# Design review: a nanobody against sulfur reduction protein DsrE

The target is the bacterial sulfur reduction protein DsrE.

Target sequence: MKLAVILTKPPYGDVQAAEALRHSLGAVGDEIDLTMVLVDGGVLLSRKGQSQGETGYTNLGETLKDVVDMGGEVFADKTSLKECGLDVDDLIEGVQVVNGYDISERVRDADKTMIF

Starting nanobody, numbered sequentially along the chain: EVQLVESGGRLVRTGGSLRLSCAASGSWSDWSWIGWFRQAPGKEREVVALIFVALDWMWHADFVKGRFTISRDNAKNTVYLQMNSLKPEDTAVYYCAARNYGEDPKYWGQGTQVTVSS

The two are predicted to dock like this:
């Protein structure tokens, strides 16, 4: 089975990034073929060196690294990165920069797609 | 540096229960994840259950869902694995393992033997 998880929302003050990560981690932990795609504000999840939030927030970037380390593929949209002012050097190791054509192909290849 | 010490492994009968403990050094906020792996004779090490600290989420592999429960006691800095309805195929060395924030290497305990007899 192939699962695509698309994150569109930033990781700040929103449960969407945490939910996307839960599904992604559950998939890789059970050896499901996972493709995680970060678009729009979601690309902010891939920025390295994010400080842990004050009360109630955690460093979700380290959790994204766990997805990569456990064998998940993580893709960040090139246009969205540019719009957020992020460069390849700003990203967590293992996150791959792709364009919209590449995203469309990978999502089309999935058996199930979840969007956050 | 993280130090992990497992305890509680022993011989139990099929259908029995057992609780494993992992005493961990450091602070809870230092971990990205902590939990349990196992390795049966002649098999590769496999993940059993993890706590993902940033998500405050206890995840269990499909093959143990409904039978095993991971939990923690922050005051004791200890992680537990409650194992119910044990089967002979659960026989393995169980390892506590963790990854700290900002670090690549996993830390491993020495392991504790669980043996399930028929």
């Amino acid at each position: 089975m192939k699962l695509a998880v698309i994150l569109t929302k930033p990781p700040y003050g929103d449960v969407q990034a945490a939910e996307a990560l839960r599904h992604s981690l559950g998939a890789v932990g059970d050896e499901i073929d996972l493709t995680m795609v970060l678009v729009d504000g979601g690309v902010l999840l891939s920025r390295k060196g994010q400080s842990q939030g004050e009360t109630g927030y955690t460093n979700l970037g380290e959790t994204l690294k766990d997805v990569v380390d456990m064998g998940g593929e993580v893709f960040a949209d090139k246009t969205s990165l540019k719009e957020c002012g992020l460069d390849v050097d700003d990203l967590i190791e293992g996150v791959q920069v792709v364009n919209g054509y590449d995203i469309s192909e990978r999502v089309r290849d999935a058996d199930k797609t979840m969007i956050f | 540096e993280v130090q992990l010490v497992e305890s509680g492994g022993r011989l139990v009968r099929t259908g029995g229960s057992l609780r494993l403990s992992c005493a961990a050094s450091g602070s809870w906020s230092d971990w990205s994840w902590i939990g349990w792996f196992r390795q049966a004779p002649g098999k590769e090490r496999e993940v059993v259950a993890l706590i993902f600290v940033a998500l405050d989420w206890m995840w269990h592999a499909d093959f143990v869902k409904g039978r095993f429960t991971i939990s923690r006691d922050n005051a004791k800095n200890t992680v537990y694995l409650q194992m119910n309805s044990l089967k002979p195929e659960d026989t393995a060395v169980y390892y506590c393992a963790a990854r700290n924030y900002g670090e690549d290497p996993k830390y491993w305990g020495q392991g504790t033997q669980v043996t399930v007899s028929s």

Nothing here has been measured: all structures and effects on binding are computed predictions.

## Step 1: phenylalanine 52 to tyrosine, arginine 99 to asparagine

In predicted binding, this double variant is severely impaired relative to the starting nanobody, which remains the working design. Before the change, Phe52 in CDR2 rests against target Leu25. Arg99 in CDR3 forms salt bridges with target Glu62 and Asp66 and hydrogen-bonds to the Glu62 backbone.

The variant has no reliable modelled pose. Asparagine lacks arginine's reach and charge, and tyrosine adds a hydroxyl near a hydrophobic contact, so either replacement could be responsible.

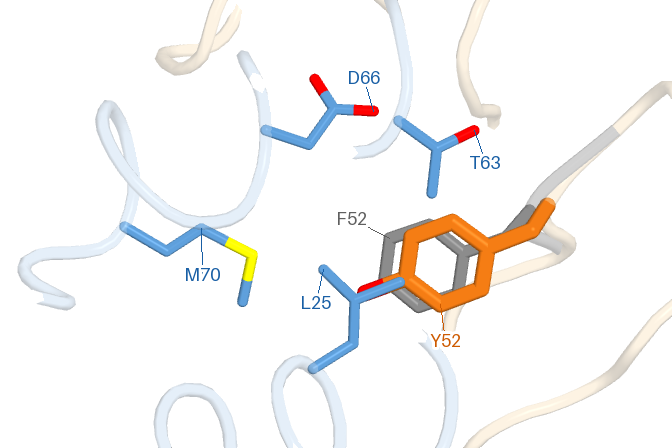
Phenylalanine 52 to tyrosine, overlaid on the earlier pose, with the old side chain gray, the new one orange, and target Leu25, Thr63, Asp66 and Met70 blue. Only one of the repeated predictions is pictured each time, with dashes for its possible hydrogen bonds; the description keeps to bonds found in a majority of the models.

## Step 2: tryptophan 57 to aspartate, tryptophan 59 to lysine

The computed effect of these CDR2 replacements is strongly unfavorable for binding. In the working design, Trp57 lies against target Arg22 and Leu25, while Trp59 covers target Gly26 and Gly29.

Glycines leave a helix surface open to a broad, flat ring. Charged side chains probably cover this stretch poorly, although the variant cannot be placed with confidence. Both tryptophans stay.

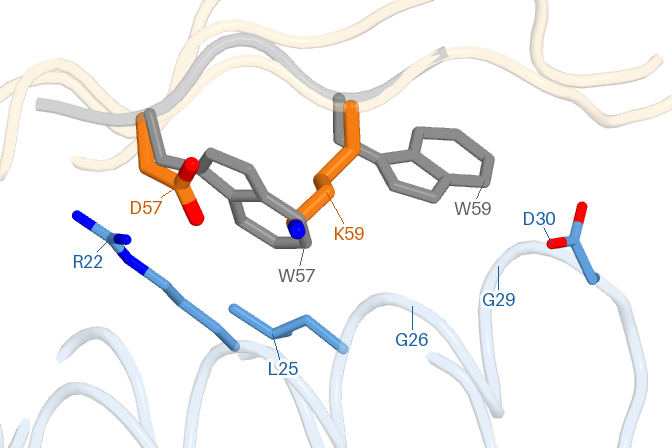
Tryptophan 57 to aspartate and tryptophan 59 to lysine, overlaid on the earlier pose beside target Arg22, Leu25, Gly26, Gly29 and Asp30.

## Step 3: alanine 54 to glycine

Once this replacement is made, the binder is expected to grip the target about as tightly as the working design does. Ala54 in CDR2 touches target Asn59, whereas glycine makes no lasting contact. Elsewhere, binder Leu55 loses touch with target Leu21, and binder Val47 meets target Gly29.

These shifts may offset each other, or the methyl group may simply contribute little. The working design keeps Ala54.

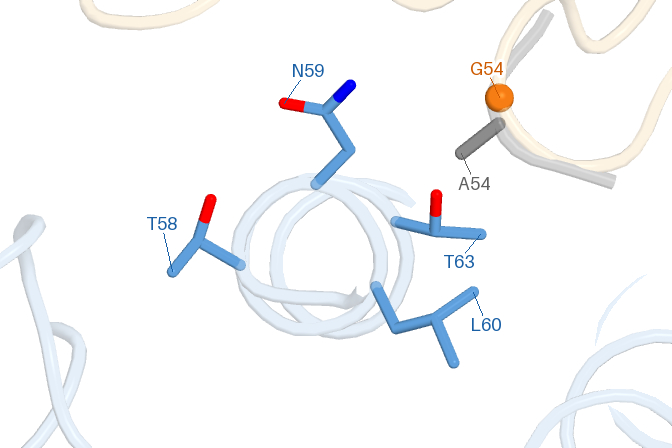
Alanine 54 to glycine, with target Thr58, Asn59, Leu60 and Thr63.

## Step 4: phenylalanine 52 to leucine

Introduced alone, leucine at binder position 52 gives a predicted affinity that is badly compromised. The original ring sits against target Leu25, and no dependable pose emerges without it.

Leucine is also hydrophobic, so that property alone appears insufficient. The site probably needs the size or flat face of the ring, and Phe52 is retained.

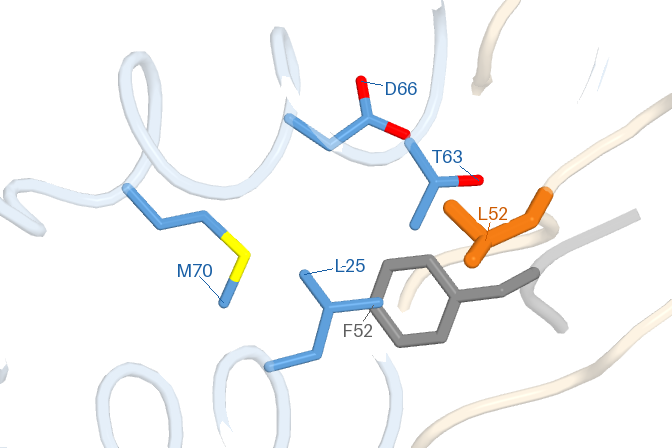
Phenylalanine 52 to leucine, with target Leu25, Thr63, Asp66 and Met70.

## Step 5: alanine 54 to valine, arginine 99 to lysine

Consider these replacements together: relative to the working design, modelled affinity is sharply lowered. The variant's placement is uncertain, and neither is kept.

Lysine preserves the positive charge facing target Glu62 and Asp66, but lacks the forked guanidinium group that lets arginine engage several partners at once. Branched valine might also crowd target Asn59. This step cannot separate the two explanations.

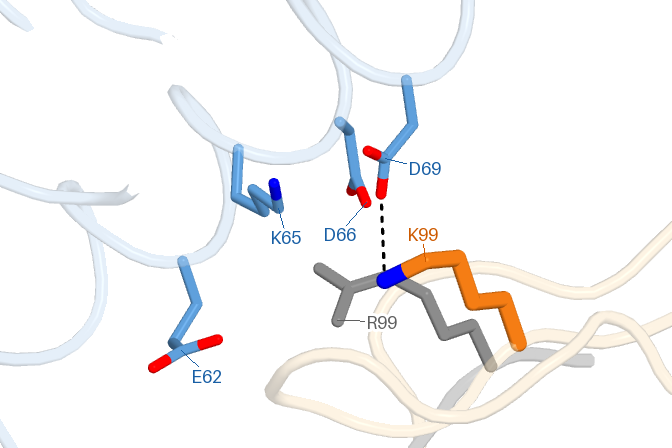
Arginine 99 to lysine, with target Glu62, Lys65, Asp66 and Asp69.

## Step 6: tryptophan 31 to phenylalanine, asparagine 100 to arginine

Incorporating this pair is predicted to boost affinity, and both replacements enter the working design. Neither position 31 in CDR1 nor position 100 in CDR3 holds a steady contact with the target before or after, so contacts do not explain the gain.

Both adjoin binder residues that do reach the target, including Ser32, which hydrogen-bonds to target Asp66, and Arg99. An indirect effect on loop shape is possible.

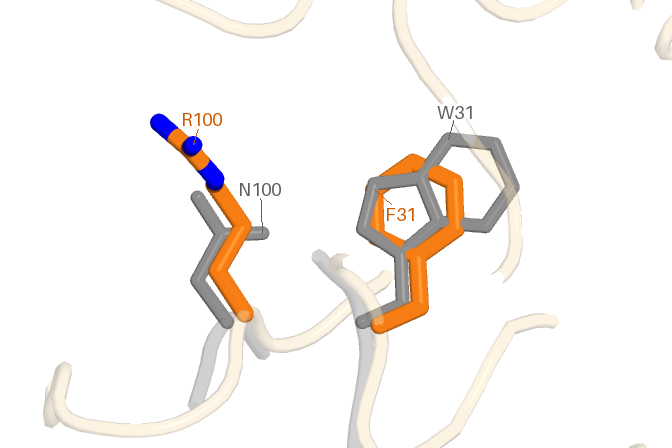
Tryptophan 31 to phenylalanine and asparagine 100 to arginine, with no target residue near enough to draw.

## Step 7: valine 53 to histidine, methionine 58 to threonine

In terms of predicted binding, this variant is improved, and both replacements carry forward. These CDR2 positions exchange hydrophobic side chains for more polar ones, and neither engages the target in either form.

Binder Asp62, in the framework, loses its backbone hydrogen bond and packing with target Asp30. That contact between like-charged residues seems dispensable, but the source of the gain is unclear.

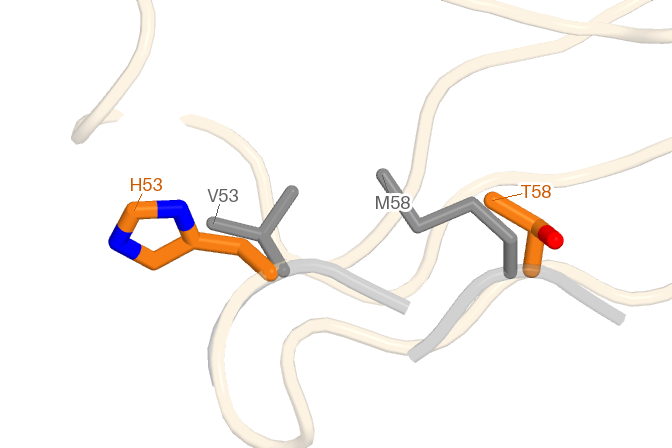
Valine 53 to histidine and methionine 58 to threonine, with no target residue close enough to show.

## Step 8: tryptophan 28 to leucine

With this replacement made, the binder is expected to hold the target far more tightly, and Leu28 joins the working design. Neither side chain at this CDR1 position makes a persistent target contact.

The gain belongs to this replacement alone, yet the contacts offer no reason for it. One possibility is that the smaller residue helps CDR1 settle into a shape suited to binding.

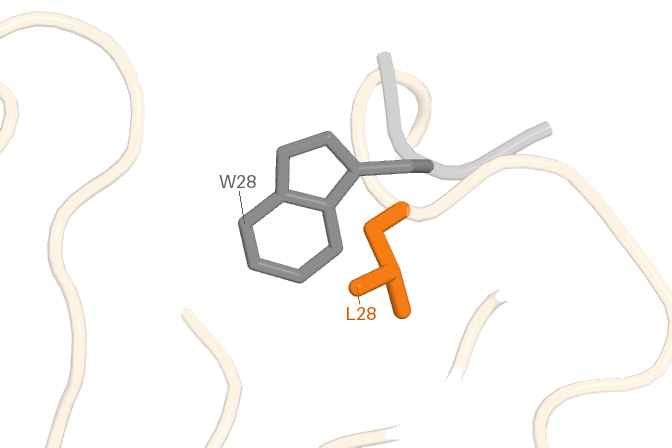
Tryptophan 28 to leucine, with no target residue within drawing range.

## Step 9: tryptophan 57 to tyrosine, arginine 99 to tyrosine

Placed in the binder, the two tyrosines give a computed affinity that is heavily compromised, and neither is adopted. No trustworthy pose results.

Tyr57 offers a smaller ring to target Arg22 and Leu25. Tyr99 cannot reproduce the salt bridges of Arg99, which in the working design also leans against target Lys65. Losing that charge is a plausible cause, though the smaller ring may contribute.

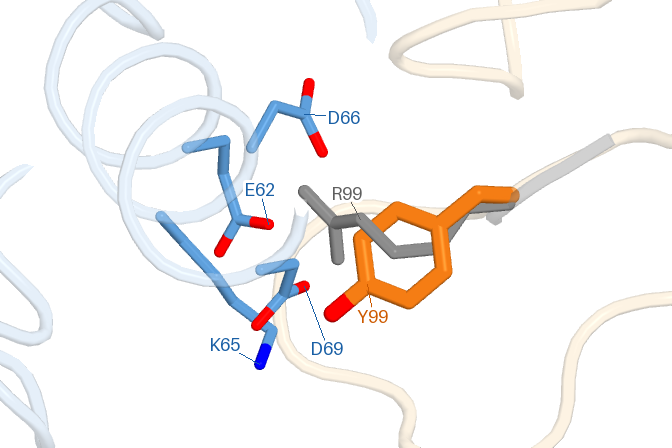
Arginine 99 to tyrosine, overlaid on the earlier pose beside target Glu62, Lys65, Asp66 and Asp69.

## Step 10: tyrosine 101 to histidine

Take histidine at binder position 101: predicted affinity falls far below that of the working design. Tyr101 in CDR3 nestles against target Asn59 and Glu62, where a loop meets a helix, while the variant has no well-defined placement.

Histidine is aromatic but smaller and more polar, and probably cannot cover the same surface. Tyr101 stays.

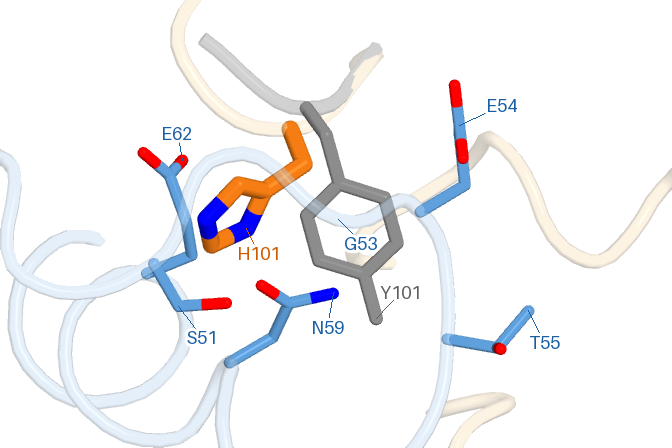
Tyrosine 101 to histidine, overlaid on the earlier pose near target Ser51, Gly53, Glu54, Thr55, Asn59 and Glu62.

## Step 11: phenylalanine 52 to tyrosine, tryptophan 59 to glutamine

Incorporating these replacements is expected to reduce affinity greatly, so the working design stands. Binder Tyr52 keeps the contacts that Phe52 now makes with target Leu25 and Met70. Binder Trp59 covers target Gly29 and hydrogen-bonds to Asp30, and glutamine trades these for a hydrogen bond to the backbone of target Leu25.

The new bond may be poor compensation for a lost ring. However, the Tyr52 hydroxyl could carry a cost even with its packing preserved.

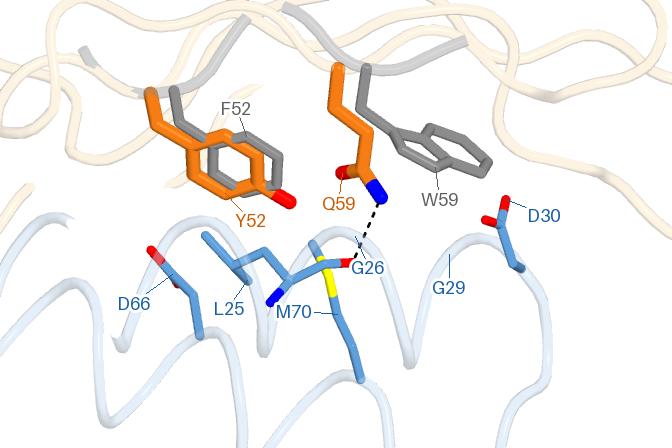
Phenylalanine 52 to tyrosine and tryptophan 59 to glutamine, with target Leu25, Gly26, Gly29, Asp30, Asp66 and Met70.

## Step 12: tryptophan 57 to phenylalanine, aspartate 104 to serine

Modelled binding is impaired in this variant, and it is set aside. Binder Phe57 still meets target Arg22 and Leu25 and also reaches Gly26. In CDR3, the salt bridge from Asp104 to target Lys65 becomes a hydrogen bond from serine.

Binder Phe52 gains contact with target Asp66, and binder Leu55 gains a backbone hydrogen bond to target Arg22. These additions apparently fail to offset the lost charge pair, the smaller ring, or both.

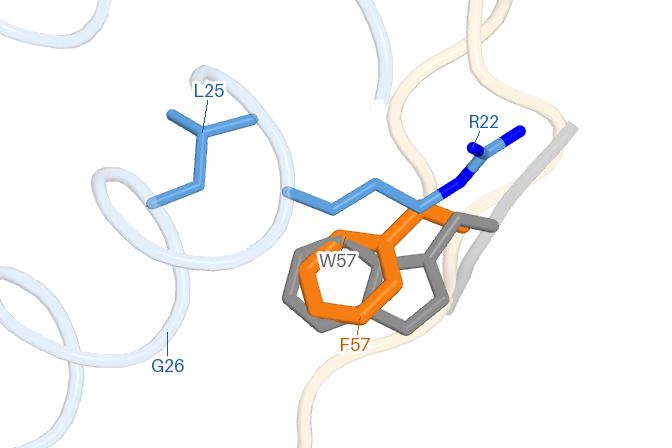
Tryptophan 57 to phenylalanine, with target Arg22, Leu25 and Gly26.

## Step 13: tryptophan 57 to glycine

The predicted effect of this replacement is highly unfavorable for binding. Glycine removes the whole side chain that lies across target Arg22 and Leu25, and the binder no longer takes a reliable pose.

This step isolates Trp57, which is retained. Lost packing is the likely cause, perhaps compounded by a more flexible CDR2 backbone.

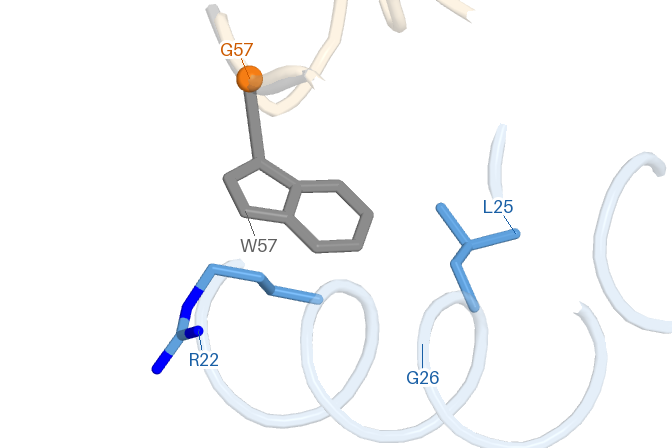
Tryptophan 57 to glycine, overlaid on the earlier pose beside target Arg22, Leu25 and Gly26.

## Step 14: arginine 99 to tyrosine, glutamate 103 to serine

Once both replacements are made, the binder is predicted to grip far more loosely than the working design does. Its pose is unresolved, and neither carries forward.

Binder Glu103 only grazes target Lys65, whereas Arg99 pairs with target Glu62 and Asp66. Arginine's loss is therefore the likelier cause. Every variant lacking it fares much worse, though each also carries a second replacement.

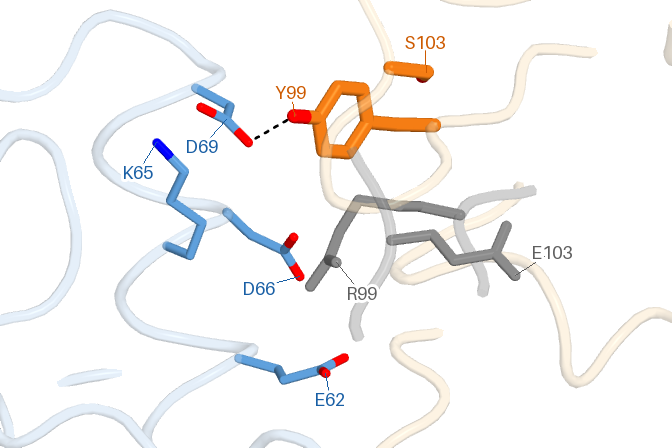
Arginine 99 to tyrosine and glutamate 103 to serine, with target Glu62, Lys65, Asp66 and Asp69.

## Step 15: tyrosine 101 to asparagine, glycine 102 to leucine

Introduced into CDR3, this pair leaves computed affinity severely compromised and is not kept. In the working design, Tyr101 rests on target Asn59 and Glu62, and the Gly102 backbone hydrogen-bonds to that same glutamate.

With no convincing pose for the variant, the reasons are inferred. Asparagine gives up the ring's surface, and leucine may crowd or reshape a backbone that approaches the target closely.

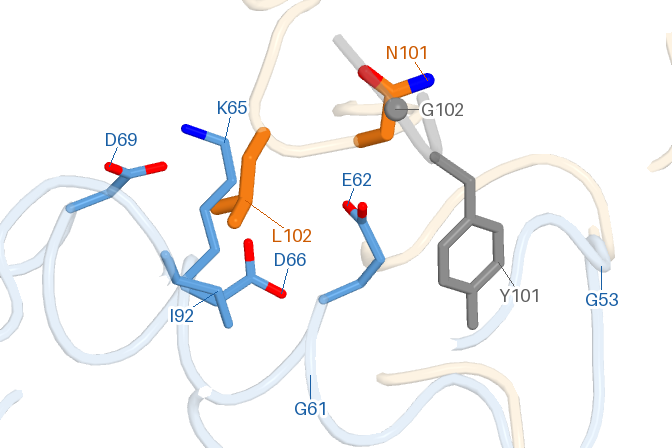
Tyrosine 101 to asparagine and glycine 102 to leucine, overlaid on the earlier pose near target residues including Gly61, Glu62, Lys65 and Asp66.

## Step 16: serine 29 to lysine

Consider lysine at binder position 29: against the working design, predicted affinity is neither appreciably raised nor lowered. Neither serine nor lysine holds a stable target contact, which may be why this CDR1 site tolerates extra length and charge. The working design keeps Ser29.

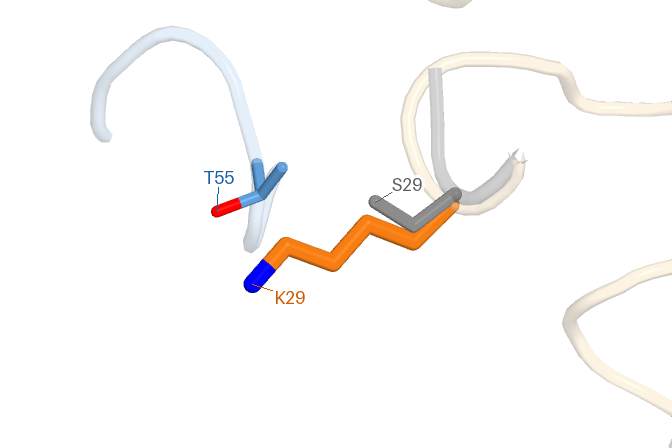
Serine 29 to lysine, with target Thr55.

## Step 17: histidine 53 to serine, tryptophan 59 to histidine

Incorporating this pair is predicted to reduce affinity, and the working design is unchanged. Binder position 53 has no steady contact either way. His59 lies over target Gly26 and Gly29 but lacks tryptophan's hydrogen bond to target Asp30, while binder Trp33 gains a hydrogen bond to target Asp66.

The smaller ring may preserve only part of tryptophan's role. Removing His53, which arrived with the gain in step 7, could also matter.

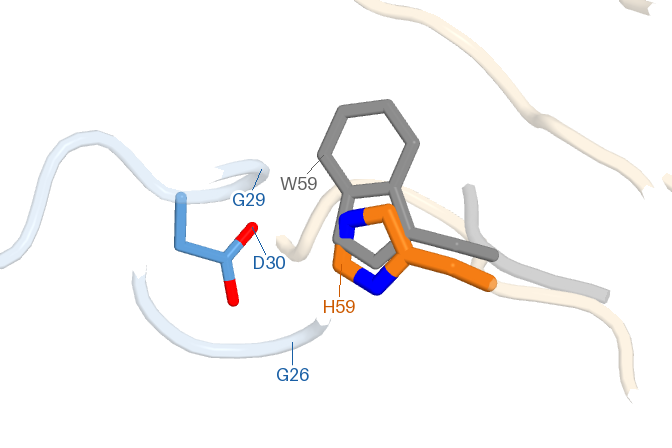
Tryptophan 59 to histidine, with target Gly26, Gly29 and Asp30.

## The resulting design and what DsrE favors

The best design overall is the working design from step 8, predicted to bind far better than the start. It carries tryptophan 28 to leucine, tryptophan 31 to phenylalanine, valine 53 to histidine, methionine 58 to threonine and asparagine 100 to arginine. Its interface is modelled with confidence.

Final sequence: EVQLVESGGRLVRTGGSLRLSCAASGSLSDFSWIGWFRQAPGKEREVVALIFHALDWTWHADFVKGRFTISRDNAKNTVYLQMNSLKPEDTAVYYCAARRYGEDPKYWGQGTQVTVSS

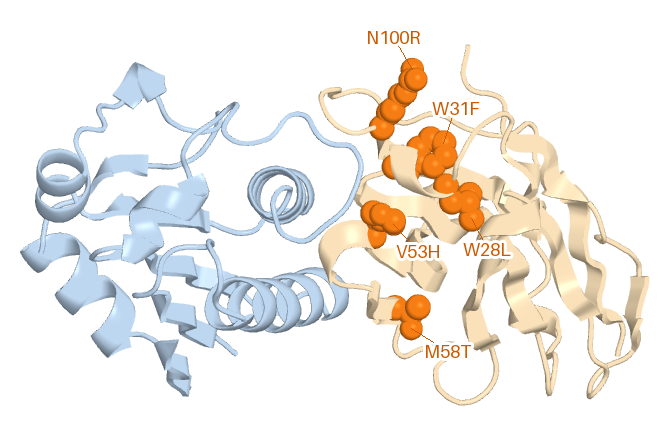
The final complex, with the target pale blue, the binder pale orange, and side chains that differ from the start as orange spheres.

The predictions favor large hydrophobic side chains in CDR2 against the target helix around Leu25: phenylalanine at 52 and tryptophans at 57 and 59. Single replacements support Phe52 and Trp57, while the case for Trp59 rests on paired ones. Binder Leu55, never varied, extends this patch to target Ala18, Leu21, Arg22 and Thr63.

Along the target's charged helix, they favor binder Arg99 facing Glu62 and Asp66, with the large ring of binder Tyr101 against target Asn59 and Glu62. Less directly, they support glycine at 102 and an acidic residue at 104 opposite target Lys65. Binder Ser32 and Trp33, also never varied, meet target Asp66.

The changes to avoid are smaller or charged substitutes for the interface rings and removal of Arg99, since even conservative variants lose predicted affinity. The computed gains all come from CDR positions without steady target contacts, so the predictions favor preserving the contacting side chains and varying the loop residues around them.